# A nanobody against a DUF4065 domain-containing protein

A phenylalanine on one strand of the target, a DUF4065 domain-containing protein, is the landmark of this site. The starting nanobody meets it with both framework and CDR residues, while tyrosines and basic side chains make up much of the target surface nearby.

Target sequence: MSLISLEKLIGYIVSRLGCVHPYRVSRILMLISWRFKEVYNKDLVCFTVEGFEAGYYIPEVSDVIKEGVKKDSCYKRDEVRRCAYYTCGSVDIEDVSIKKIVDSVIEQTKDLGDTDLNRLVIKDPRYNDVLKRKNICT

Starting nanobody: QVQLQESGGGLVEAGGSLRLSCLGSGLFSDINALGWFRQAPGKEREFVASIFGSDGDTNYADSVKGRFTISRDNAKNTVYLQMSSLKPEDTAVYYCAGITLDDKLVWGQGTQVTVSS

In silico complex, binder last:
Amino acid sequence: MSLISLEKLIGYIVSRLGCVHPYRVSRILMLISWRFKEVYNKDLVCFTVEGFEAGYYIPEVSDVIKEGVKKDSCYKRDEVRRCAYYTCGSVDIEDVSIKKIVDSVIEQTKDLGDTDLNRLVIKDPRYNDVLKRKNICT
Amino acid sequence: QVQLQESGGGLVEAGGSLRLSCLGSGLFSDINALGWFRQAPGKEREFVASIFGSDGDTNYADSVKGRFTISRDNAKNTVYLQMSSLKPEDTAVYYCAGITLDDKLVWGQGTQVTVSS
């Protein structure tokens, strides 16, 4: 059961990060999901996970961003940097408990590059179970 | 757009060695995680080995530990699988795969490895 729409959460993350690779969004989303579960013992969002021992992707993340760029809606792609950014102003997360977790993860990871961020996720003991299940909470 | 192409497969006697190569074209630097998989006739594709990052973090399936080594040469846009002490059970089509920064999984076309007894 999702407590916030995945599209809204992705939009918030991209709006906070600036021009970002979908790969990075997927890692931040995983960390948010795990942190929220740790704190509240509830699933914040559900999503598909595809990958192997060295890395993964979340199809819903790339779909939301790719479709948004293609439709010229809230997303644009910087073709030189090959990253995507959010164009529809600020996204608000009304629930203070959710916003605190999301903002904490973003702040704690802001100085990590994409490779180090991937390492943080795939070295977590929870990663192997996620790979076997191929999802968070679905 | 990244494309992966495997090579180096062939027929080898049990106990022998082969080195598989996976050449990336396009934006190979956009691939952060690379892996080798294999599919034997009548079986599902299974994980063999993986590598990510510049430090060469590796993982291996239990069935190949100590016999196979994965490595990466970014200057040549290539990942390798050095296979030794080959067994008939290693007979399969071997596939290279990668995860890109656009959050996509890319597969090669496969290369056949046949280990005769």

Nothing here has been measured; the structures and the effects on binding are all predictions. Numbering is sequential along each chain and follows no antibody scheme. The landmark is target Phe52, and the nanobody happens to have its own Phe52 in CDR2. Every swap is made in the nanobody, on the best design so far, which I call the parent.

## CDR3 and the surroundings of target Phe52

The first mutant has tryptophan in place of Ala33, leucine in place of both Gly35 and Asp103, and methionine in place of Leu101. In CDR1, Ala33 rests on target Phe52 and Ala54, and Gly35 grazes that phenylalanine. In CDR3, Leu101 lies against target His21 and Tyr23, while Asp103 meets target Pro22, Tyr23 and Tyr57 and makes polar bonds to Ser26, Arg27 and the Ile58 backbone. Together the swaps are predicted to strongly disfavor complex formation. No reliable pose emerges, so crowding around the phenylalanine is only a guess.

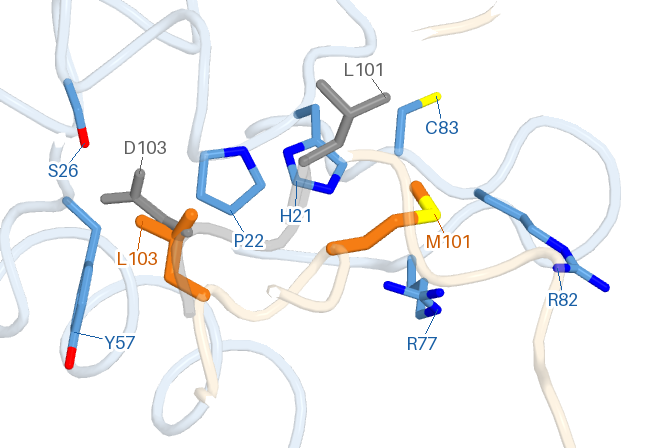
Leucine for Asp103 and methionine for Leu101 near target His21, Pro22 and Tyr57, with old side chains gray, new ones orange and target residues blue. Throughout, dashed lines are the polar contacts of just the one model drawn; the text follows the consensus of the predictions, so the two can differ.

Next come isoleucine in place of the nanobody's Phe52, which covers target Ala54, Thr115, Arg119 and Ile122, and tryptophan in place of CDR3's Leu105, which leans on target Tyr57. The pair yields a tighter predicted binder and becomes the parent. Ile52 keeps all those partners except Thr115, and Trp105 spans target Gly51, Phe52 and Tyr57. The broad indole plausibly covers these strands better, though neither swap is tested alone.

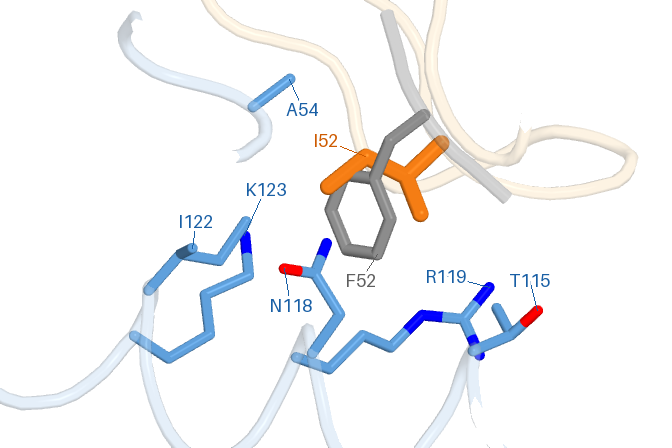
Isoleucine for the nanobody's Phe52, with target Ala54, Arg119 and Ile122.

Within CDR3, serine replaces Ile99, which sits among target Phe52, Tyr56 and Tyr57, and glutamate replaces Asp102, which pairs with target Arg77 and bonds through its backbone to Lys66. As modelled, this is a far worse binder. Glu102 keeps Arg77 and adds target Arg82, but Ser99 only brushes target Tyr23 and Tyr56. I suspect an extra salt bridge cannot repay the lost hydrophobic packing.

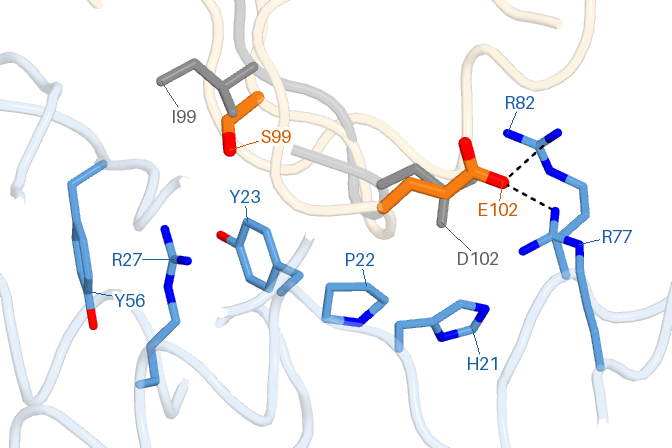
Glutamate for Asp102 and serine for Ile99, with target Tyr23, Tyr56, Arg77 and Arg82.

Another mutant puts tyrosine in place of Asn32, phenylalanine in place of Ala33, arginine in place of Leu34 and leucine in place of Ile99. Asn32 touches target Tyr23 and hydrogen-bonds to Thr115, Ala33 meets target Ala54, Leu34 skims target Phe52, and Ile99 occupies the aromatic patch. The set is expected to work heavily against complex formation. The pose is unresolved, though so much added bulk may not fit in CDR1.

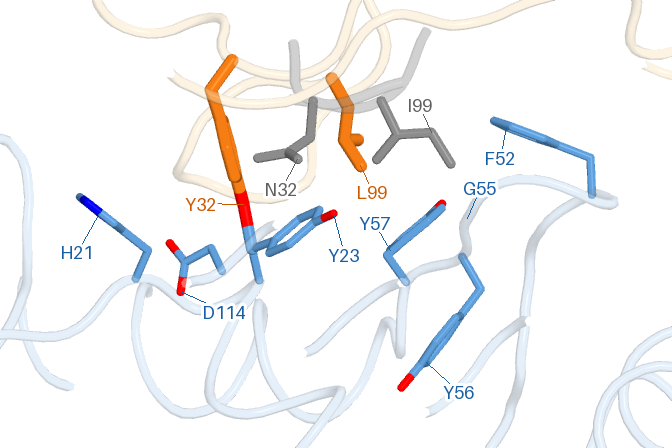
Leucine for Ile99 and tyrosine for Asn32, with target Tyr23, Phe52 and Tyr56.

Now serine replaces CDR1's Asp30, the partner of target Arg82, and phenylalanine returns in place of Ile52, against target Ala54, Arg119 and Ile122. Glycine also replaces Leu101, on target His21 and Tyr23, and phenylalanine replaces Asp103, which in this parent touches target Pro22 and Tyr57 and bonds to Ser62. The result is a much looser predicted binder. Without a trustworthy pose, I cannot divide the blame.

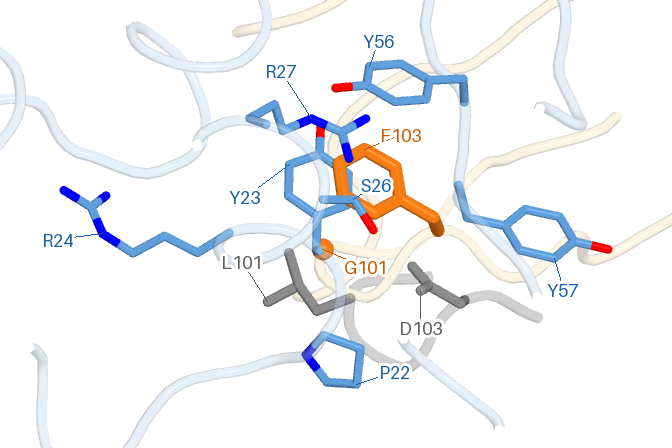
Phenylalanine for Asp103 and glycine for Leu101, laid onto the parent's pose near target Pro22, Tyr23 and Tyr57.

## CDR2 and the charged rim

Take threonine in place of Gly35, arginine in place of Ser50, glycine in place of Asp57 and glutamate in place of Asp102. Gly35 and CDR2's Ser50 just reach target Phe52. Asp57, also in CDR2, pairs with target Arg119 and Lys123, and Asp102 with target Arg77. The prediction is a far worse binder, with no settled pose. Removing an acid and adding an arginine may suit this basic site poorly.

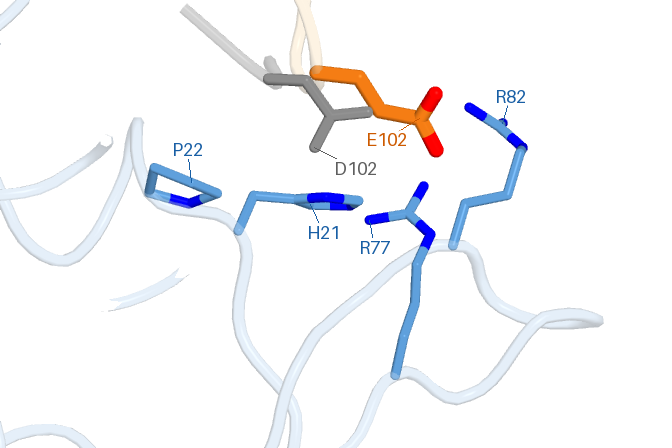
Glutamate for Asp102, laid onto the parent's pose near target Arg77 and Arg82.

The following mutant has tryptophan in place of Asp30, which pairs with target Arg82, and aspartate in place of Ile52, which lies on target Ala54, Arg119 and Ile122. These swaps are computed to disfavor the complex sharply. Trp30 lies against target His21 and Arg82, and Asp52 forms a salt bridge with target Arg119. Losing the original ion pair could be costly, as could putting a charge on a partly nonpolar patch.

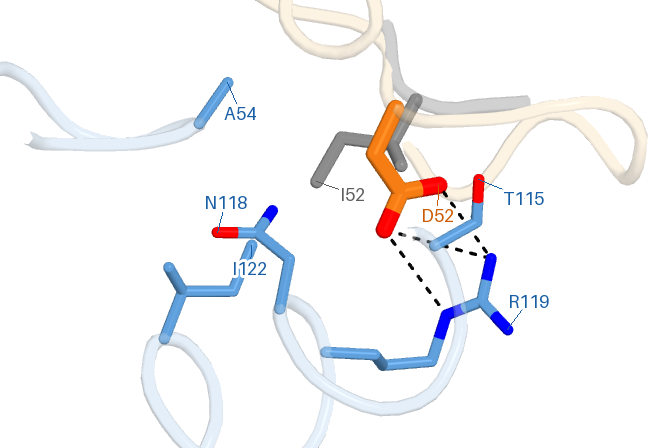
Aspartate for Ile52, with target Ala54, Arg119 and Ile122.

Then serine replaces Leu34, histidine Ser50, asparagine Gly53 and lysine Ile99. Leu34 and Ser50 graze target Phe52 and Gly53 grazes target Arg119, while Ile99 is well seated on the target's aromatic rings. Applied to the parent, the swaps yield a much looser predicted binder. There is no dependable pose to read, but burying lysine among those rings is a reasonable suspect.

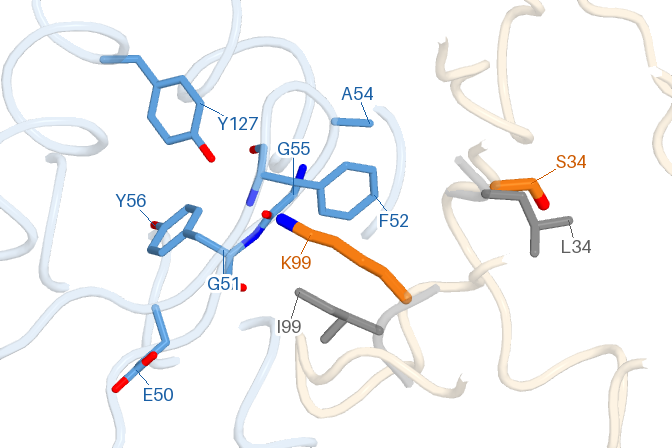
Lysine for Ile99 and serine for Leu34, laid onto the parent's pose near target Phe52 and Tyr56.

## CDR3 beside target Ser62

Glycine goes in place of Asp103 alone, removing a side chain from the residue that meets target Pro22, Tyr57 and Ser62. This is probably a better binder, by prediction, and it becomes the parent. The backbones of Gly103 and Asp102 now both hydrogen-bond to target Ser62, Ala33 regains target Phe52, and Ile99 regains target Tyr23. Glycine may let the loop settle closer, which would also fit the poor showing of the mutants with leucine or phenylalanine here.

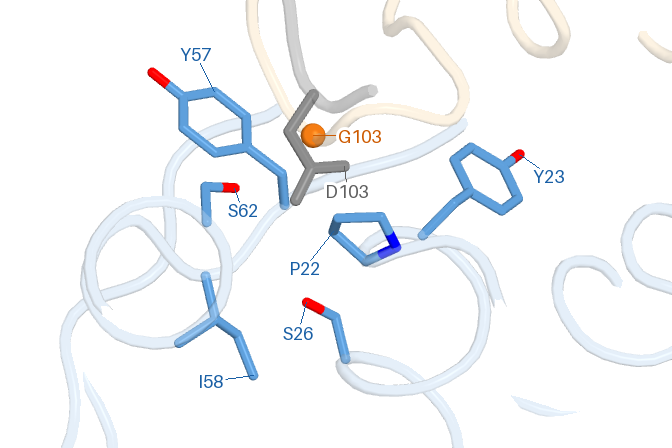
Glycine for Asp103, with target Pro22, Tyr57 and Ser62.

## The target helix from Thr115 to Lys123

Glutamine replaces Ile52, which now rests on target Ala54 and Ile122. The swap is predicted to disfavor complex formation. Gln52 leaves those residues to touch target Thr115 and hydrogen-bond to Asn118. As with aspartate, a polar bond seems a poor trade for nonpolar contact.

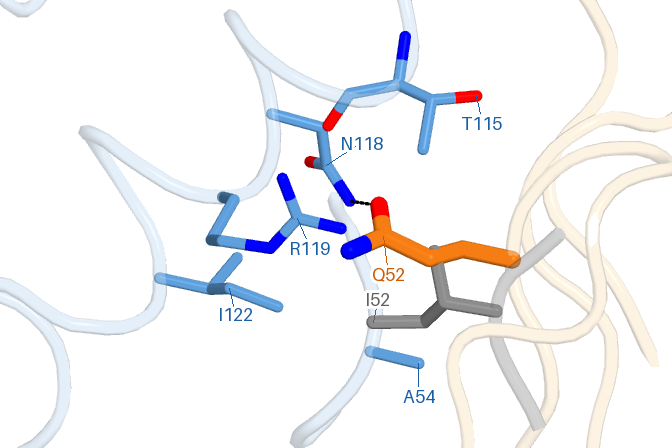
Glutamine for Ile52, with target Ala54, Thr115, Asn118 and Ile122.

Next, glutamine replaces Asn32, which hydrogen-bonds to target Tyr23 and Thr115, and asparagine replaces CDR2's Asp55, which pairs with target Arg119. This yields a looser modelled binder. Gln32 keeps the Thr115 bond but loses the one to Tyr23, and Asn55 finds no lasting partner. Either the longer amide or the missing charge could be responsible.

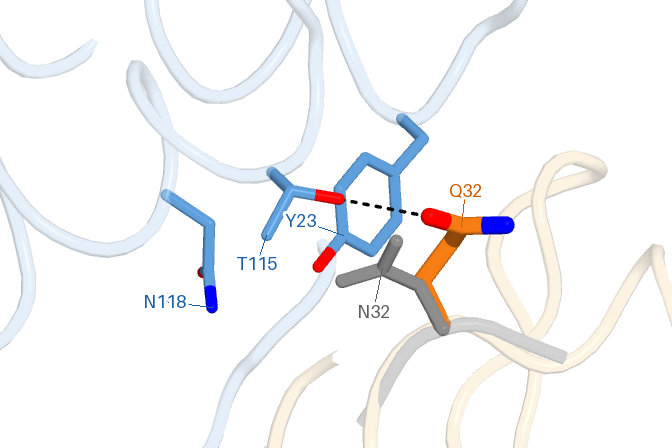
Glutamine for Asn32, with target Tyr23, Thr115 and Asn118.

A broader mutant has methionine in place of Asn32, glutamine in place of Gly53, tyrosine in place of Asp57 and phenylalanine in place of Trp105. Asn32 bridges target Tyr23 and Thr115, Gly53 skims the helix, Asp57 holds target Arg119 and Lys123, and Trp105 covers target Gly51, Phe52 and Tyr57. The expectation is a worse binder. Phe105 keeps its patch and adds target Glu50, while Gln53 has no stable contact. Met32 merely touches target Tyr23, Tyr57 leans on target Lys123, and Asp102 lets go of target Arg77. The lost polar bonds are the likeliest cost.

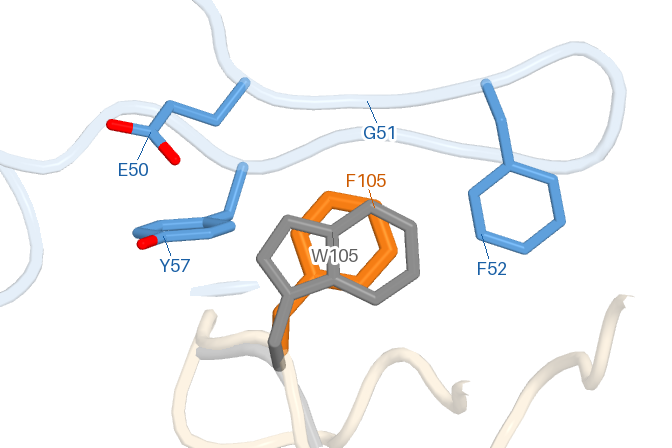
Phenylalanine for Trp105, with target Glu50, Gly51, Phe52 and Tyr57.

Glycine then replaces Asp57, the partner of target Arg119 and Lys123, while isoleucine replaces CDR3's Thr100, which hardly reaches target Tyr23. The pair is predicted to disfavor the complex severely. Gly57 loses touch with the helix and Ile100 stays marginal. That points to the salt bridges, although an effect on CDR3's shape cannot be excluded.

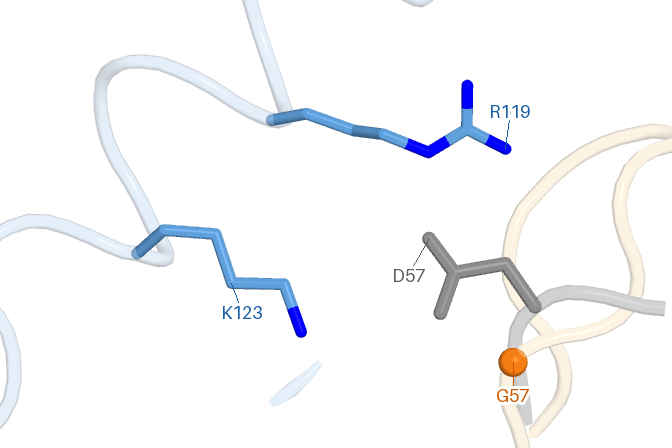
Glycine for Asp57, with target Arg119 and Lys123.

## The flanks of CDR3 and CDR1

Arginine replaces Leu101, which lies on target His21 and Tyr23 and bonds backbone to backbone with the latter. Glycine also replaces Lys104, which brushes target Tyr57. The swaps yield a predicted binder about equal to the parent and are not kept. Arg101 preserves leucine's contacts, perhaps through its aliphatic stem, though some contacts elsewhere slip.

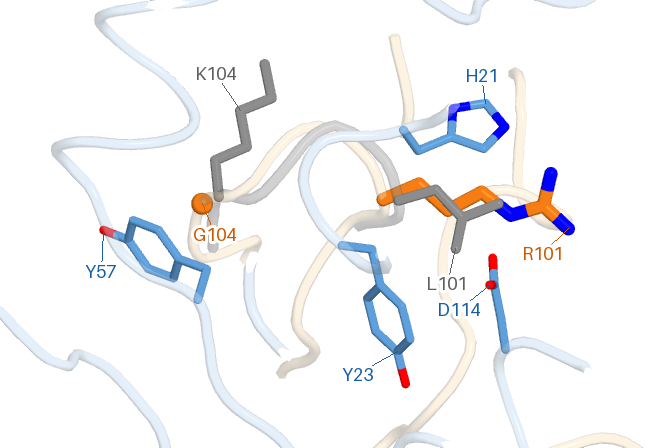
Arginine for Leu101 and glycine for Lys104, with target His21, Tyr23 and Tyr57.

Methionine goes in place of Leu34, at the fringe of target Phe52. As computed, this is probably a neutral change, and the parent stays. Met34 only skims target Phe52 and Ala54, so the interface has little reason to respond.

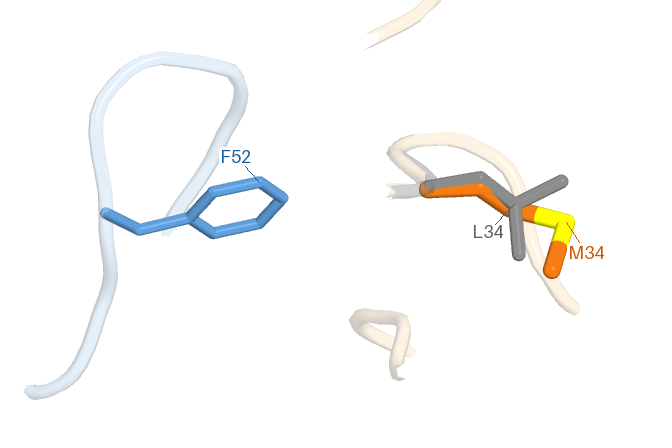
Methionine for Leu34, with target Phe52.

Methionine for Leu34 appears again with tyrosine in place of Leu27, glycine in place of Ala33 and tyrosine in place of Lys104. CDR1's Leu27 leans on target Arg82 and Ala33 on target Phe52 and Ala54, while Leu34 and Lys104 are peripheral. The combination is predicted to favor complex formation and is kept. Tyr27 still lies on Arg82, and the other new residues make only glancing contact. A ring against arginine or extra room at position 33 might help, but the contacts do not explain the gain.

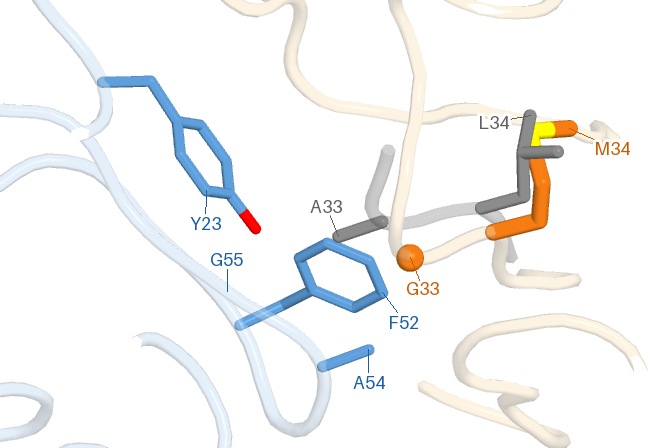
Glycine for Ala33 and methionine for Leu34, with target Tyr23, Phe52 and Ala54.

## The whole interface

That mutant is the best design, predicted to bind far better than the start and modelled with a confident interface. Its new residues are Tyr27, Gly33, Met34, Ile52, Gly103, Tyr104 and Trp105.

Final nanobody: QVQLQESGGGLVEAGGSLRLSCLGSGYFSDINGMGWFRQAPGKEREFVASIIGSDGDTNYADSVKGRFTISRDNAKNTVYLQMSSLKPEDTAVYYCAGITLDGYWVWGQGTQVTVSS

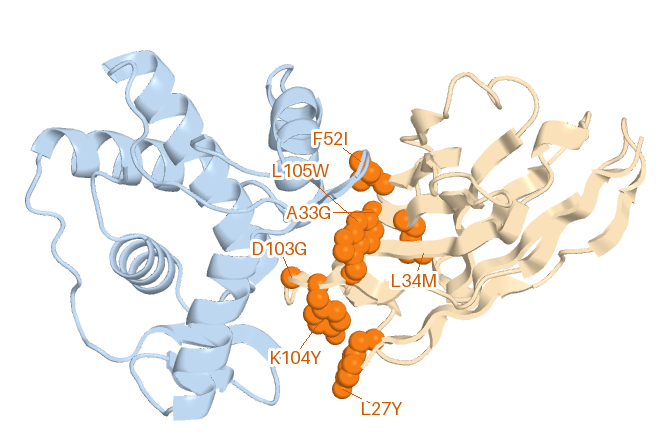
The final complex, with the target pale blue, the nanobody pale orange and side chains that differ from the start as orange spheres.

The predictions favor a hydrophobic center, with the nanobody's Ile99, Trp105 and unvaried framework residues Phe37 and Phe47 gathered around target Phe52. They also favor a nonpolar side chain such as isoleucine at nanobody position 52, facing target Ala54 and Ile122.

Around that center they favor acids: Asp30 for target Arg82, Asp55 for Arg119, Asp57 for Arg119 and Lys123, and Asp102 for Arg77. The nanobody's short Asn32 suits target Tyr23 and Thr115, and Gly103 allows backbone bonding to target Ser62. Position 101 keeps its backbone bond to target Tyr23 with either leucine or arginine.

In the nanobody, the predictions argue against polar residues at 52 and 99, bulk at 33 and 103, and removing the rim's acids. Only the preferences for glycine over aspartate at 103 and isoleucine over glutamine at 52 rest on single swaps; the others are inferred from combinations.